Target, leucyl/phenylalanyl-tRNA--protein transferase (aat): MLAHMPAARTFLQHPDPLTREIAEGYAGGSFLMDNGDGLRWYGVPGRALVPLTEDAGLHVARRMRRELKHFRPSVDLAFDEVIAGCRGHLPGSPERDGEWISDELVEIYQHLHTTGLAHSFEVWQGDELAGGVLGLALGGAFIAESKFHRLTNGSKAALIHLAEHLDRQGFALLDAQIQNPHLATLGVYEVTDKEYRRLLRRALALDVEL

Starting antibody Fv: VH: QVQLQESGPGLVKPSQTLSLTCSFSGFSLSTEGVGVGWIRQPSGKGLEWLAYIYWEDQKSYNPSLKSRLTISKDTSKNQVSLKITSVTAADTAVYFCARDLENDFRGWPEFDYWGQGTLVTVSS VL: DIQMTQSTSSLSASVGDRVTITCRASQGISNYLSWYQQKPGKAVKLLIYKASMLQSGVPSRFSGSGSGTDYTLTISSLQQEDFATYFCQQYYRSPYTFGQGTKLEIK

The predicted pose of the binder on its target:
Amino acid sequence: MLAHMPAARTFLQHPDPLTREIAEGYAGGSFLMDNGDGLRWYGVPGRALVPLTEDAGLHVARRMRRELKHFRPSVDLAFDEVIAGCRGHLPGSPERDGEWISDELVEIYQHLHTTGLAHSFEVWQGDELAGGVLGLALGGAFIAESKFHRLTNGSKAALIHLAEHLDRQGFALLDAQIQNPHLATLGVYEVTDKEYRRLLRRALALDVEL
Amino acid sequence: QVQLQESGPGLVKPSQTLSLTCSFSGFSLSTEGVGVGWIRQPSGKGLEWLAYIYWEDQKSYNPSLKSRLTISKDTSKNQVSLKITSVTAADTAVYFCARDLENDFRGWPEFDYWGQGTLVTVSS
Amino acid sequence: DIQMTQSTSSLSASVGDRVTITCRASQGISNYLSWYQQKPGKAVKLLIYKASMLQSGVPSRFSGSGSGTDYTLTISSLQQEDFATYFCQQYYRSPYTFGQGTKLEIK
Repeated sequence: MLAHMPAARTFLQHPDPLTREIAEGYAGGSFLMDNGDGLRWYGVPGRALVPLTEDAGLHVARRMRRELKHFRPSVDLAFDEVIAGCRGHLPGSPERDGEWISDELVEIYQHLHTTGLAHSFEVWQGDELAGGVLGLALGGAFIAESKFHRLTNGSKAALIHLAEHLDRQGFALLDAQIQNPHLATLGVYEVTDKEYRRLLRRALALDVEL
Repeated sequence: QVQLQESGPGLVKPSQTLSLTCSFSGFSLSTEGVGVGWIRQPSGKGLEWLAYIYWEDQKSYNPSLKSRLTISKDTSKNQVSLKITSVTAADTAVYFCARDLENDFRGWPEFDYWGQGTLVTVSS
Repeated sequence: DIQMTQSTSSLSASVGDRVTITCRASQGISNYLSWYQQKPGKAVKLLIYKASMLQSGVPSRFSGSGSGTDYTLTISSLQQEDFATYFCQQYYRSPYTFGQGTKLEIK
């Protein structure tokens, strides 16, 4: 009987106390935000999940499938730029009101990047950073924290390429936390908090790499 | 500066099709994450969401009205249109358009800028 | 559908008063609630999003609070220009529904 798998156990037992604390919170089904009153842990009764394949329900229109070919994906090539884009601070990105990624949370993500928990997923057109996703990789679960674009469809392309990449790598779960009508058009669906925690436990048992 | 302005017929007869236009400036519906929605307010009643349309032409409709609603856009003119078929007195309302930005996993539709509204009366 | 209830349809107050307007959801909405101000003949104005975040350009006398199913909008010192109708909207689950509104009238 083995209660922990190597990849998730790496962070749940990490020598760095902050990495351990953050990993424990996410493994319990919570997520961090700073809505202006400090960092807090949040949960939702209905958790939004992105299907990893079209067979599982990911909707990719034919036109979007053709456009995806113009976006080249990468992992961890532009971590600080992806954070800046997600905050609306990258030149050329649309400005955003009500940013929940505070300066304190940026420092946490940068720290988690050095310990291997936080990652960026990028899409490029030529040398131009077109968009990206900021997230955490915990076992076979990827928790997509935020996304941005600099070029039209860059964030949508980043999410679709990420889903396909995660499928190829053997991940089980792509977590978008909070459903909205636009995500629903991509096939994003909700599960109850109870079902999410069950799926998460199974994903955390996987030994996969981003 | 973001601005939206509704225009409509003022008066529509029962059973006809109501056509509304939202003209906007200070943003483009070609920008990823941008959407425009329609909301109405019958006299003495609360607000009711009708539909929105996103930059890539994806659409979402209020399920209780979906069979009667059509939303469309003309990105080059910065316009969004709404049609409501087979109108009745129950469709008499002030109609608003509003901007929605959806470019994050922790963001929800938040109508940050609204038009002033246009009154439509359904009367014979 | 998630129903949003503002139990008070109108409220009378004087300039300088502290005013509280309430909104209740039929189920938990995890702070995904916005407050709007509506004046006749004017564009509706977003005041508060995510239950407590003040929209840019909104005076600091406005604040939002609450959690779960129970939310409040507070105006700490009422000004002449604050007499309007206020309504909440939940963004937690489609269809995104509104409260009926609370009309704030001058006494």

The site centres on target strands bearing Phe31, Met33 and Ala144 through Lys147, where CDR-H3 places heavy-chain Asp104, Phe105 and Arg106. CDR-H1 and CDR-H2 meet the target around Lys156 and His182, while the light chain lies along target Asn35, Val44 and Ile178. Numbering is sequential along each chain, and binder residues are marked heavy-chain or light-chain. All structures and binding outcomes here are computed, with no experiment behind them.

## Variant 1: heavy-chain Glu56Leu

Set against the starting design, heavy-chain Glu56Leu is predicted to be far inferior in binding. The CDR-H2 glutamate forms a salt bridge with target Lys156 and a hydrogen bond with target His182. Leucine can form neither, which may explain the loss in this background, but the variant's placement is too uncertain to describe new contacts.

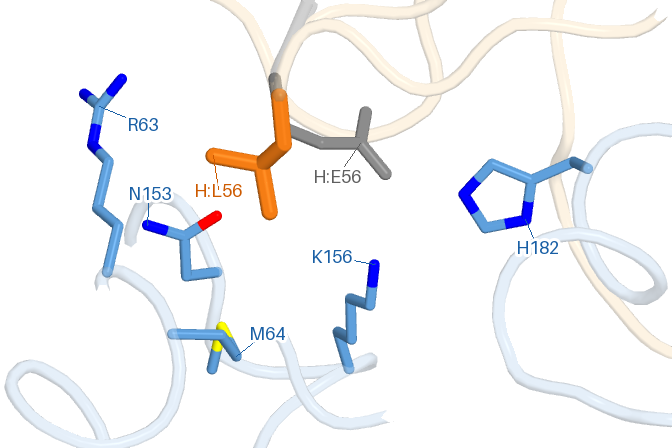
Heavy-chain Glu56Leu, with the old side chain gray, the new one orange, and target residues including Lys156 and His182 blue. Dashes in these pictures mark polar contacts in a single prediction; a bond that most other predictions lack is treated as absent in the text.

## Variant 2: heavy-chain Gln58Asp

On this prediction, heavy-chain Gln58Asp would probably weaken binding. The CDR-H2 glutamine rests against target Thr185, whereas aspartate pairs with target Lys156 and hydrogen-bonds to His182. The binder also shifts, and heavy-chain Glu32 loses contact with target His149 and Asn153. The short acid may gain its partners at the expense of the neighbouring loop. The starting design stays.

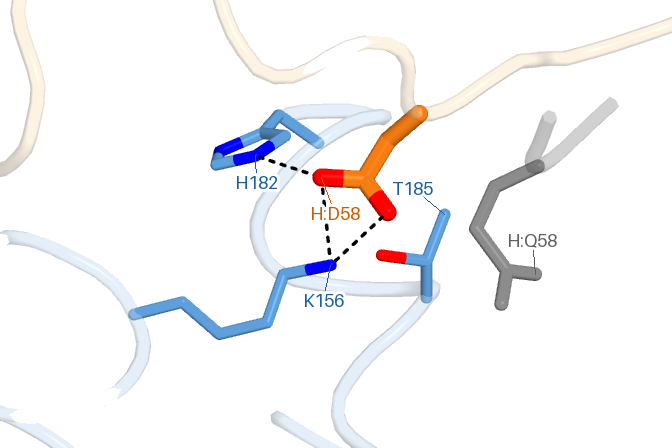
Heavy-chain Gln58Asp beside target Lys156, His182 and Thr185.

## Variant 3: heavy-chain Gln58Glu

Heavy-chain Gln58Glu leaves the antibody a stronger predicted binder and gives the new working design. Glutamate keeps the contact with target Thr185 and adds a hydrogen bond to His59. Elsewhere, heavy-chain Tyr54 bonds to the backbone of target His182, and heavy-chain Glu102 pairs with target Lys147. Since aspartate carries the same charge, the longer reach seems to matter.

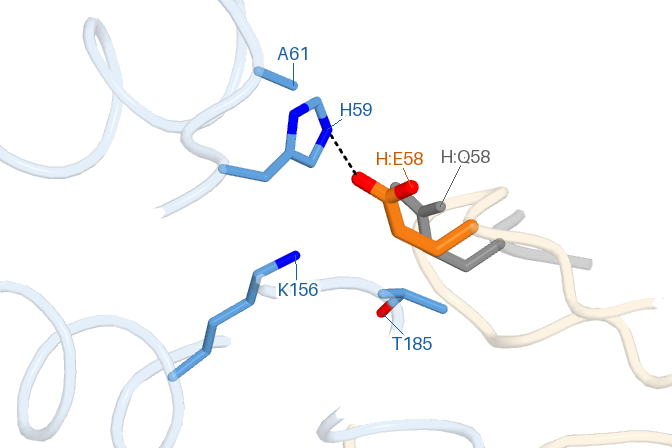
Heavy-chain Gln58Glu with target His59, Lys156 and Thr185.

## Variant 4: heavy-chain Asn103Gln

With heavy-chain Asn103Gln, computed affinity improves over the working design, and the change is kept. In that design the CDR-H3 asparagine only grazes target Lys147. Glutamine lies against target Arg96 and hydrogen-bonds to the Asp97 backbone, so its extra methylene plausibly brings the amide within reach of this loop. Heavy-chain Asp104 gives up a bond to the backbone of target Lys147.

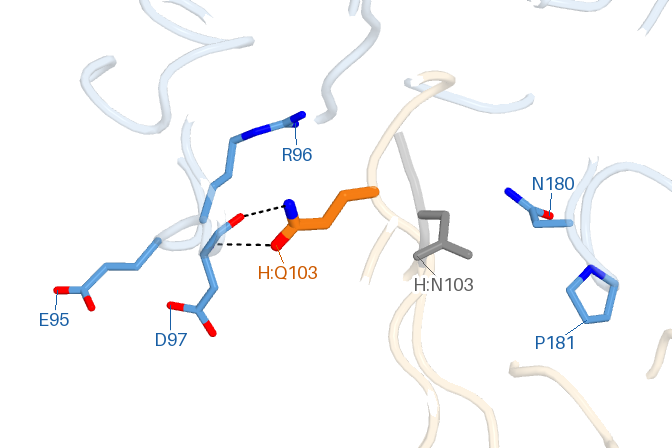
Heavy-chain Asn103Gln near target Glu95, Arg96 and Asp97.

## Variant 5: heavy-chain Trp55Leu + light-chain Ser94Leu

If heavy-chain Trp55Leu + light-chain Ser94Leu is applied, binding is expected to fall sharply, so neither is kept. The CDR-H2 tryptophan hydrogen-bonds to target Asn153 and leans on His182, while its replacement hardly reaches the target. Neighbouring heavy-chain Glu56 also loses its bonds to target Lys156 and His182. In CDR-L3, leucine meets target Gln179, Asn180 and Pro181, where serine has no lasting contact. Losing the indole looks the likelier cause, though the changes are not tested apart.

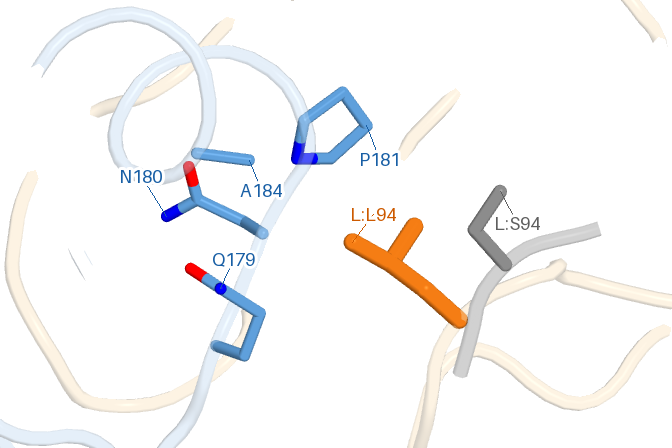
Light-chain Ser94Leu with target Gln179, Asn180 and Pro181.

## Variant 6: light-chain Ser30Phe + Ser94Asn

Compared with the working design, light-chain Ser30Phe + Ser94Asn is indistinguishable in predicted binding and is set aside. The CDR-L1 serine skims target Gly43 through Pro45, while phenylalanine settles among target Phe31, Met33, Tyr42, Val44 and Ile178. Light-chain position 94 still has no steady partner. The added hydrophobic contact brings no net benefit, perhaps because contacts with target Asp97 and Gly98 are lost elsewhere.

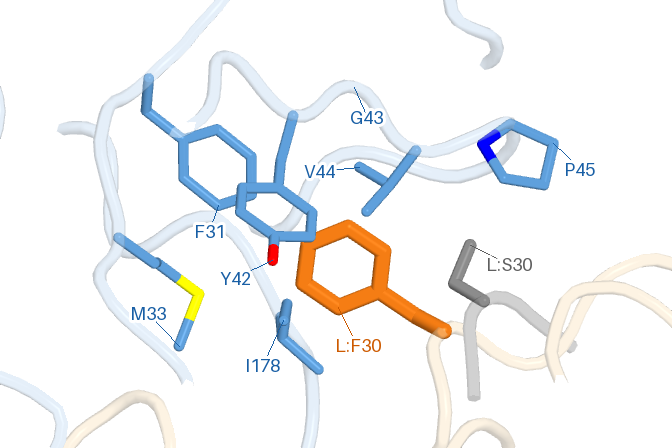
Light-chain Ser30Phe among target Phe31, Met33, Tyr42, Val44 and Ile178.

## Variant 7: light-chain Arg93Lys + Ser94Trp

As modelled, light-chain Arg93Lys + Ser94Trp would make binding stronger, and both changes are carried forward. Lysine preserves arginine's salt bridge with target Glu190. Tryptophan fills out a previously idle position, lying against target Gln179 and Pro181. Aromatic rings pack well on proline, which offers a plausible explanation, but the gain belongs to the pair.

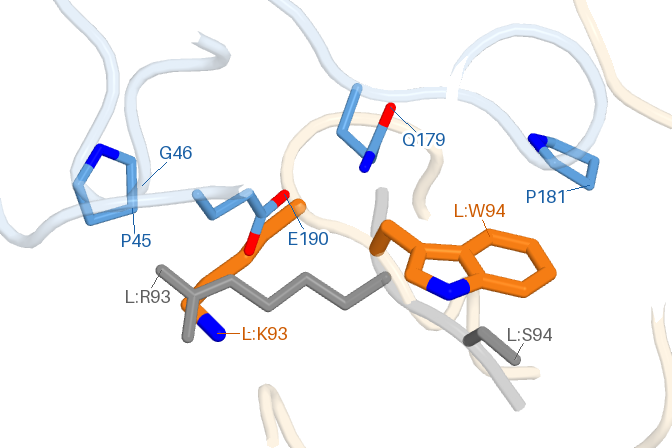
Light-chain Arg93Lys + Ser94Trp with target Gln179, Pro181 and Glu190.

## Variant 8: heavy-chain Glu32Leu

Heavy-chain Glu32Leu leaves a much weaker predicted binder and is dropped. The CDR-H1 glutamate hydrogen-bonds to the target backbone from Asn153 through Lys156, at the start of a helix, where exposed amide groups suit a carboxylate. Leucine touches target His149, Leu151 and Thr152 but cannot cap a helix, which probably explains the loss. Heavy-chain Trp55 also loses its bond to target Asn153.

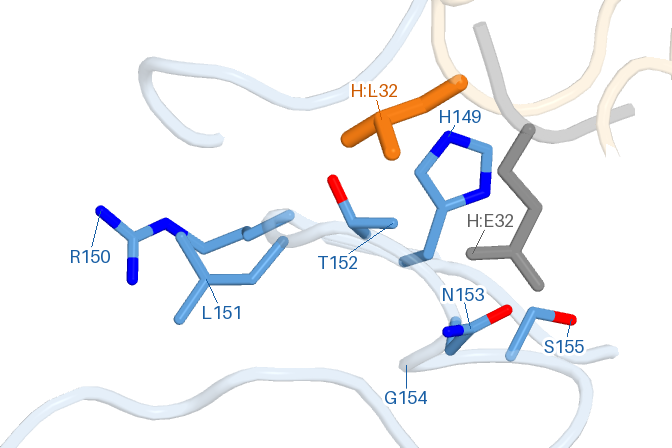
Heavy-chain Glu32Leu beside target His149 through Ser155.

## Variant 9: light-chain Met53Gln

The computed affinity of light-chain Met53Gln is on par with the working design, which stands. Both methionine and glutamine merely brush target Asn35 from CDR-L2, so the new amide apparently finds no firm partner.

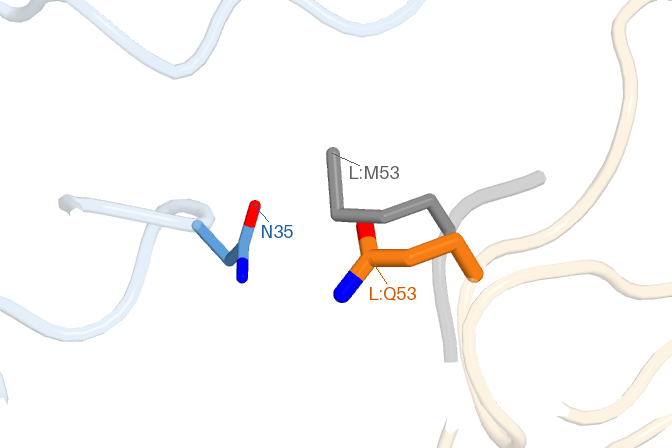
Light-chain Met53Gln near target Asn35.

## Variant 10: light-chain Met53Leu

With light-chain Met53Leu applied, binding is expected to stay flat, and methionine remains. Leucine has the same marginal contact with target Asn35. Exchanging hydrophobic side chains at this edge seems to bury little new surface.

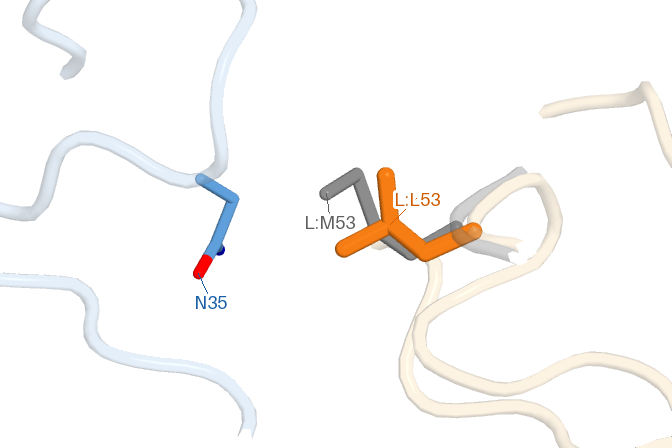
Light-chain Met53Leu near target Asn35.

## Variant 11: light-chain Met53Lys

Against the working design, light-chain Met53Lys is slightly superior in predicted binding and is adopted. Lysine turns methionine's glancing contact into a hydrogen bond with the backbone of target Asn35. A long, flexible donor appears to suit this spot, and the small gain fits a peripheral bond.

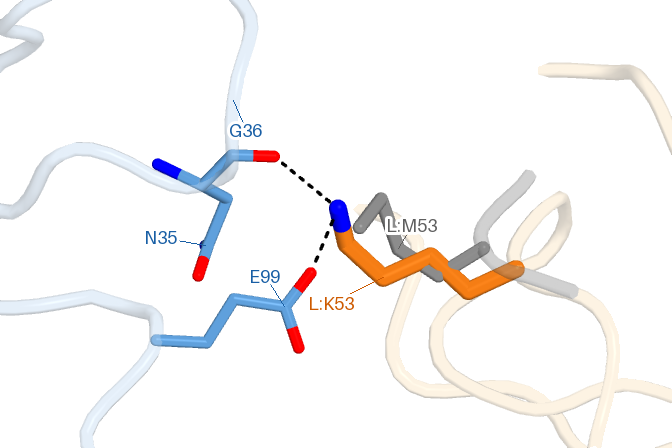
Light-chain Met53Lys near target Asn35, Gly36 and Glu99.

## Variant 12: heavy-chain Glu56Leu + light-chain Tyr49Arg

On this prediction, heavy-chain Glu56Leu + light-chain Tyr49Arg would leave binding about the same, and neither is kept. Leucine again forfeits the bonds to target Lys156 and His182. The framework arginine forms salt bridges with target Asp97 and Glu99, where tyrosine scarcely reaches Asp97, and these may offset the loss. Heavy-chain Glu58, absent from variant 1, may also cushion it: it pairs with target Lys156 in the working design and here gains a bond to His182.

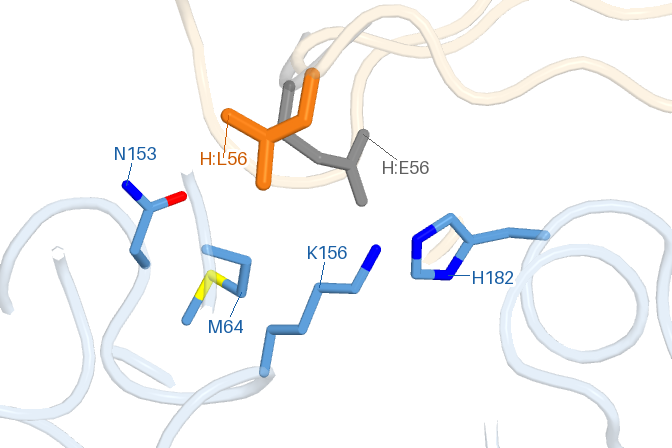
Heavy-chain Glu56Leu with target Met64, Asn153, Lys156 and His182.

## Variant 13: heavy-chain Glu58Met + Asp104Tyr

Heavy-chain Glu58Met + Asp104Tyr makes a far weaker binder in the prediction and is discarded. Methionine still touches target His59 and Thr185 but lacks glutamate's hydrogen bond to His59 and salt bridge with Lys156. Tyrosine gives up aspartate's bonds to target Arg96 and Trp100, instead bonding to His149 and lying against Pro94, Phe148 and nearby residues. The new packing apparently cannot replace the charge pairs, though each change's share is unknown.

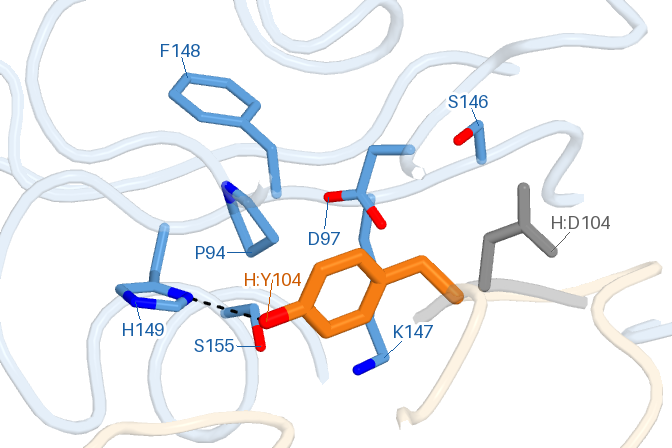
Heavy-chain Asp104Tyr among target Pro94, Asp97 and Ser146 through His149.

## Variant 14: heavy-chain Glu56Tyr

Modelled affinity for heavy-chain Glu56Tyr is level with the working design, so glutamate stays. Tyrosine trades the bonds to target Lys156 and His182 for hydrogen bonds and packing with target Arg63, Met64 and Glu67. Heavy-chain Glu58 again picks up target His182, supporting the inference that this nearby acid makes heavy-chain Glu56 easier to replace.

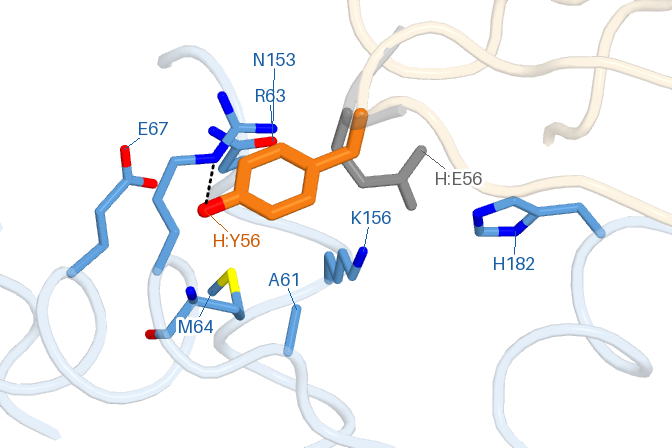
Heavy-chain Glu56Tyr with target Arg63, Met64, Glu67, Lys156 and His182.

## The resulting design

The best design is variant 11, carrying heavy-chain Gln58Glu + Asn103Gln and light-chain Met53Lys + Arg93Lys + Ser94Trp. It is predicted to bind far better than the start, with a confidently modelled interface.

Final sequence: VH: QVQLQESGPGLVKPSQTLSLTCSFSGFSLSTEGVGVGWIRQPSGKGLEWLAYIYWEDEKSYNPSLKSRLTISKDTSKNQVSLKITSVTAADTAVYFCARDLEQDFRGWPEFDYWGQGTLVTVSS VL: DIQMTQSTSSLSASVGDRVTITCRASQGISNYLSWYQQKPGKAVKLLIYKASKLQSGVPSRFSGSGSGTDYTLTISSLQQEDFATYFCQQYYKWPYTFGQGTKLEIK

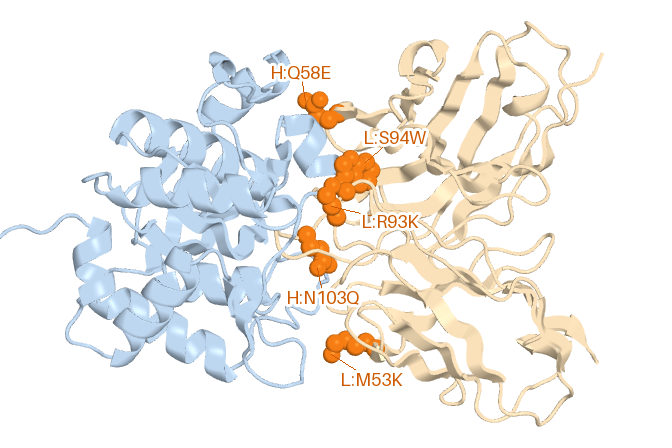
The final complex, with the target pale blue, the binder pale orange and side chains that differ from the start as orange spheres.

The predictions favor well-placed acids around a CDR-H3 core. In that core, heavy-chain Phe105 sits among target Ala144, Leu159, Ala176 and Leu183, and heavy-chain Arg106 pairs with target Glu145, though neither is varied here. Heavy-chain position 32 favors glutamate to cap the target helix, and heavy-chain position 58 favors glutamate over the shorter aspartate. With that acid present, heavy-chain position 56 tolerates tyrosine as well as glutamate. Heavy-chain Trp55 and Asp104 look worth preserving, on evidence from paired changes only.

Around these, the models favor side chains long enough to reach a partner: heavy-chain Gln103 at target Arg96, light-chain Lys93 with Trp94 at target Glu190 and Pro181, and, slightly, light-chain Lys53 at target Asn35. They argue against trading bonded acids for hydrophobic side chains without compensation, and against counting on extra packing alone to raise predicted affinity.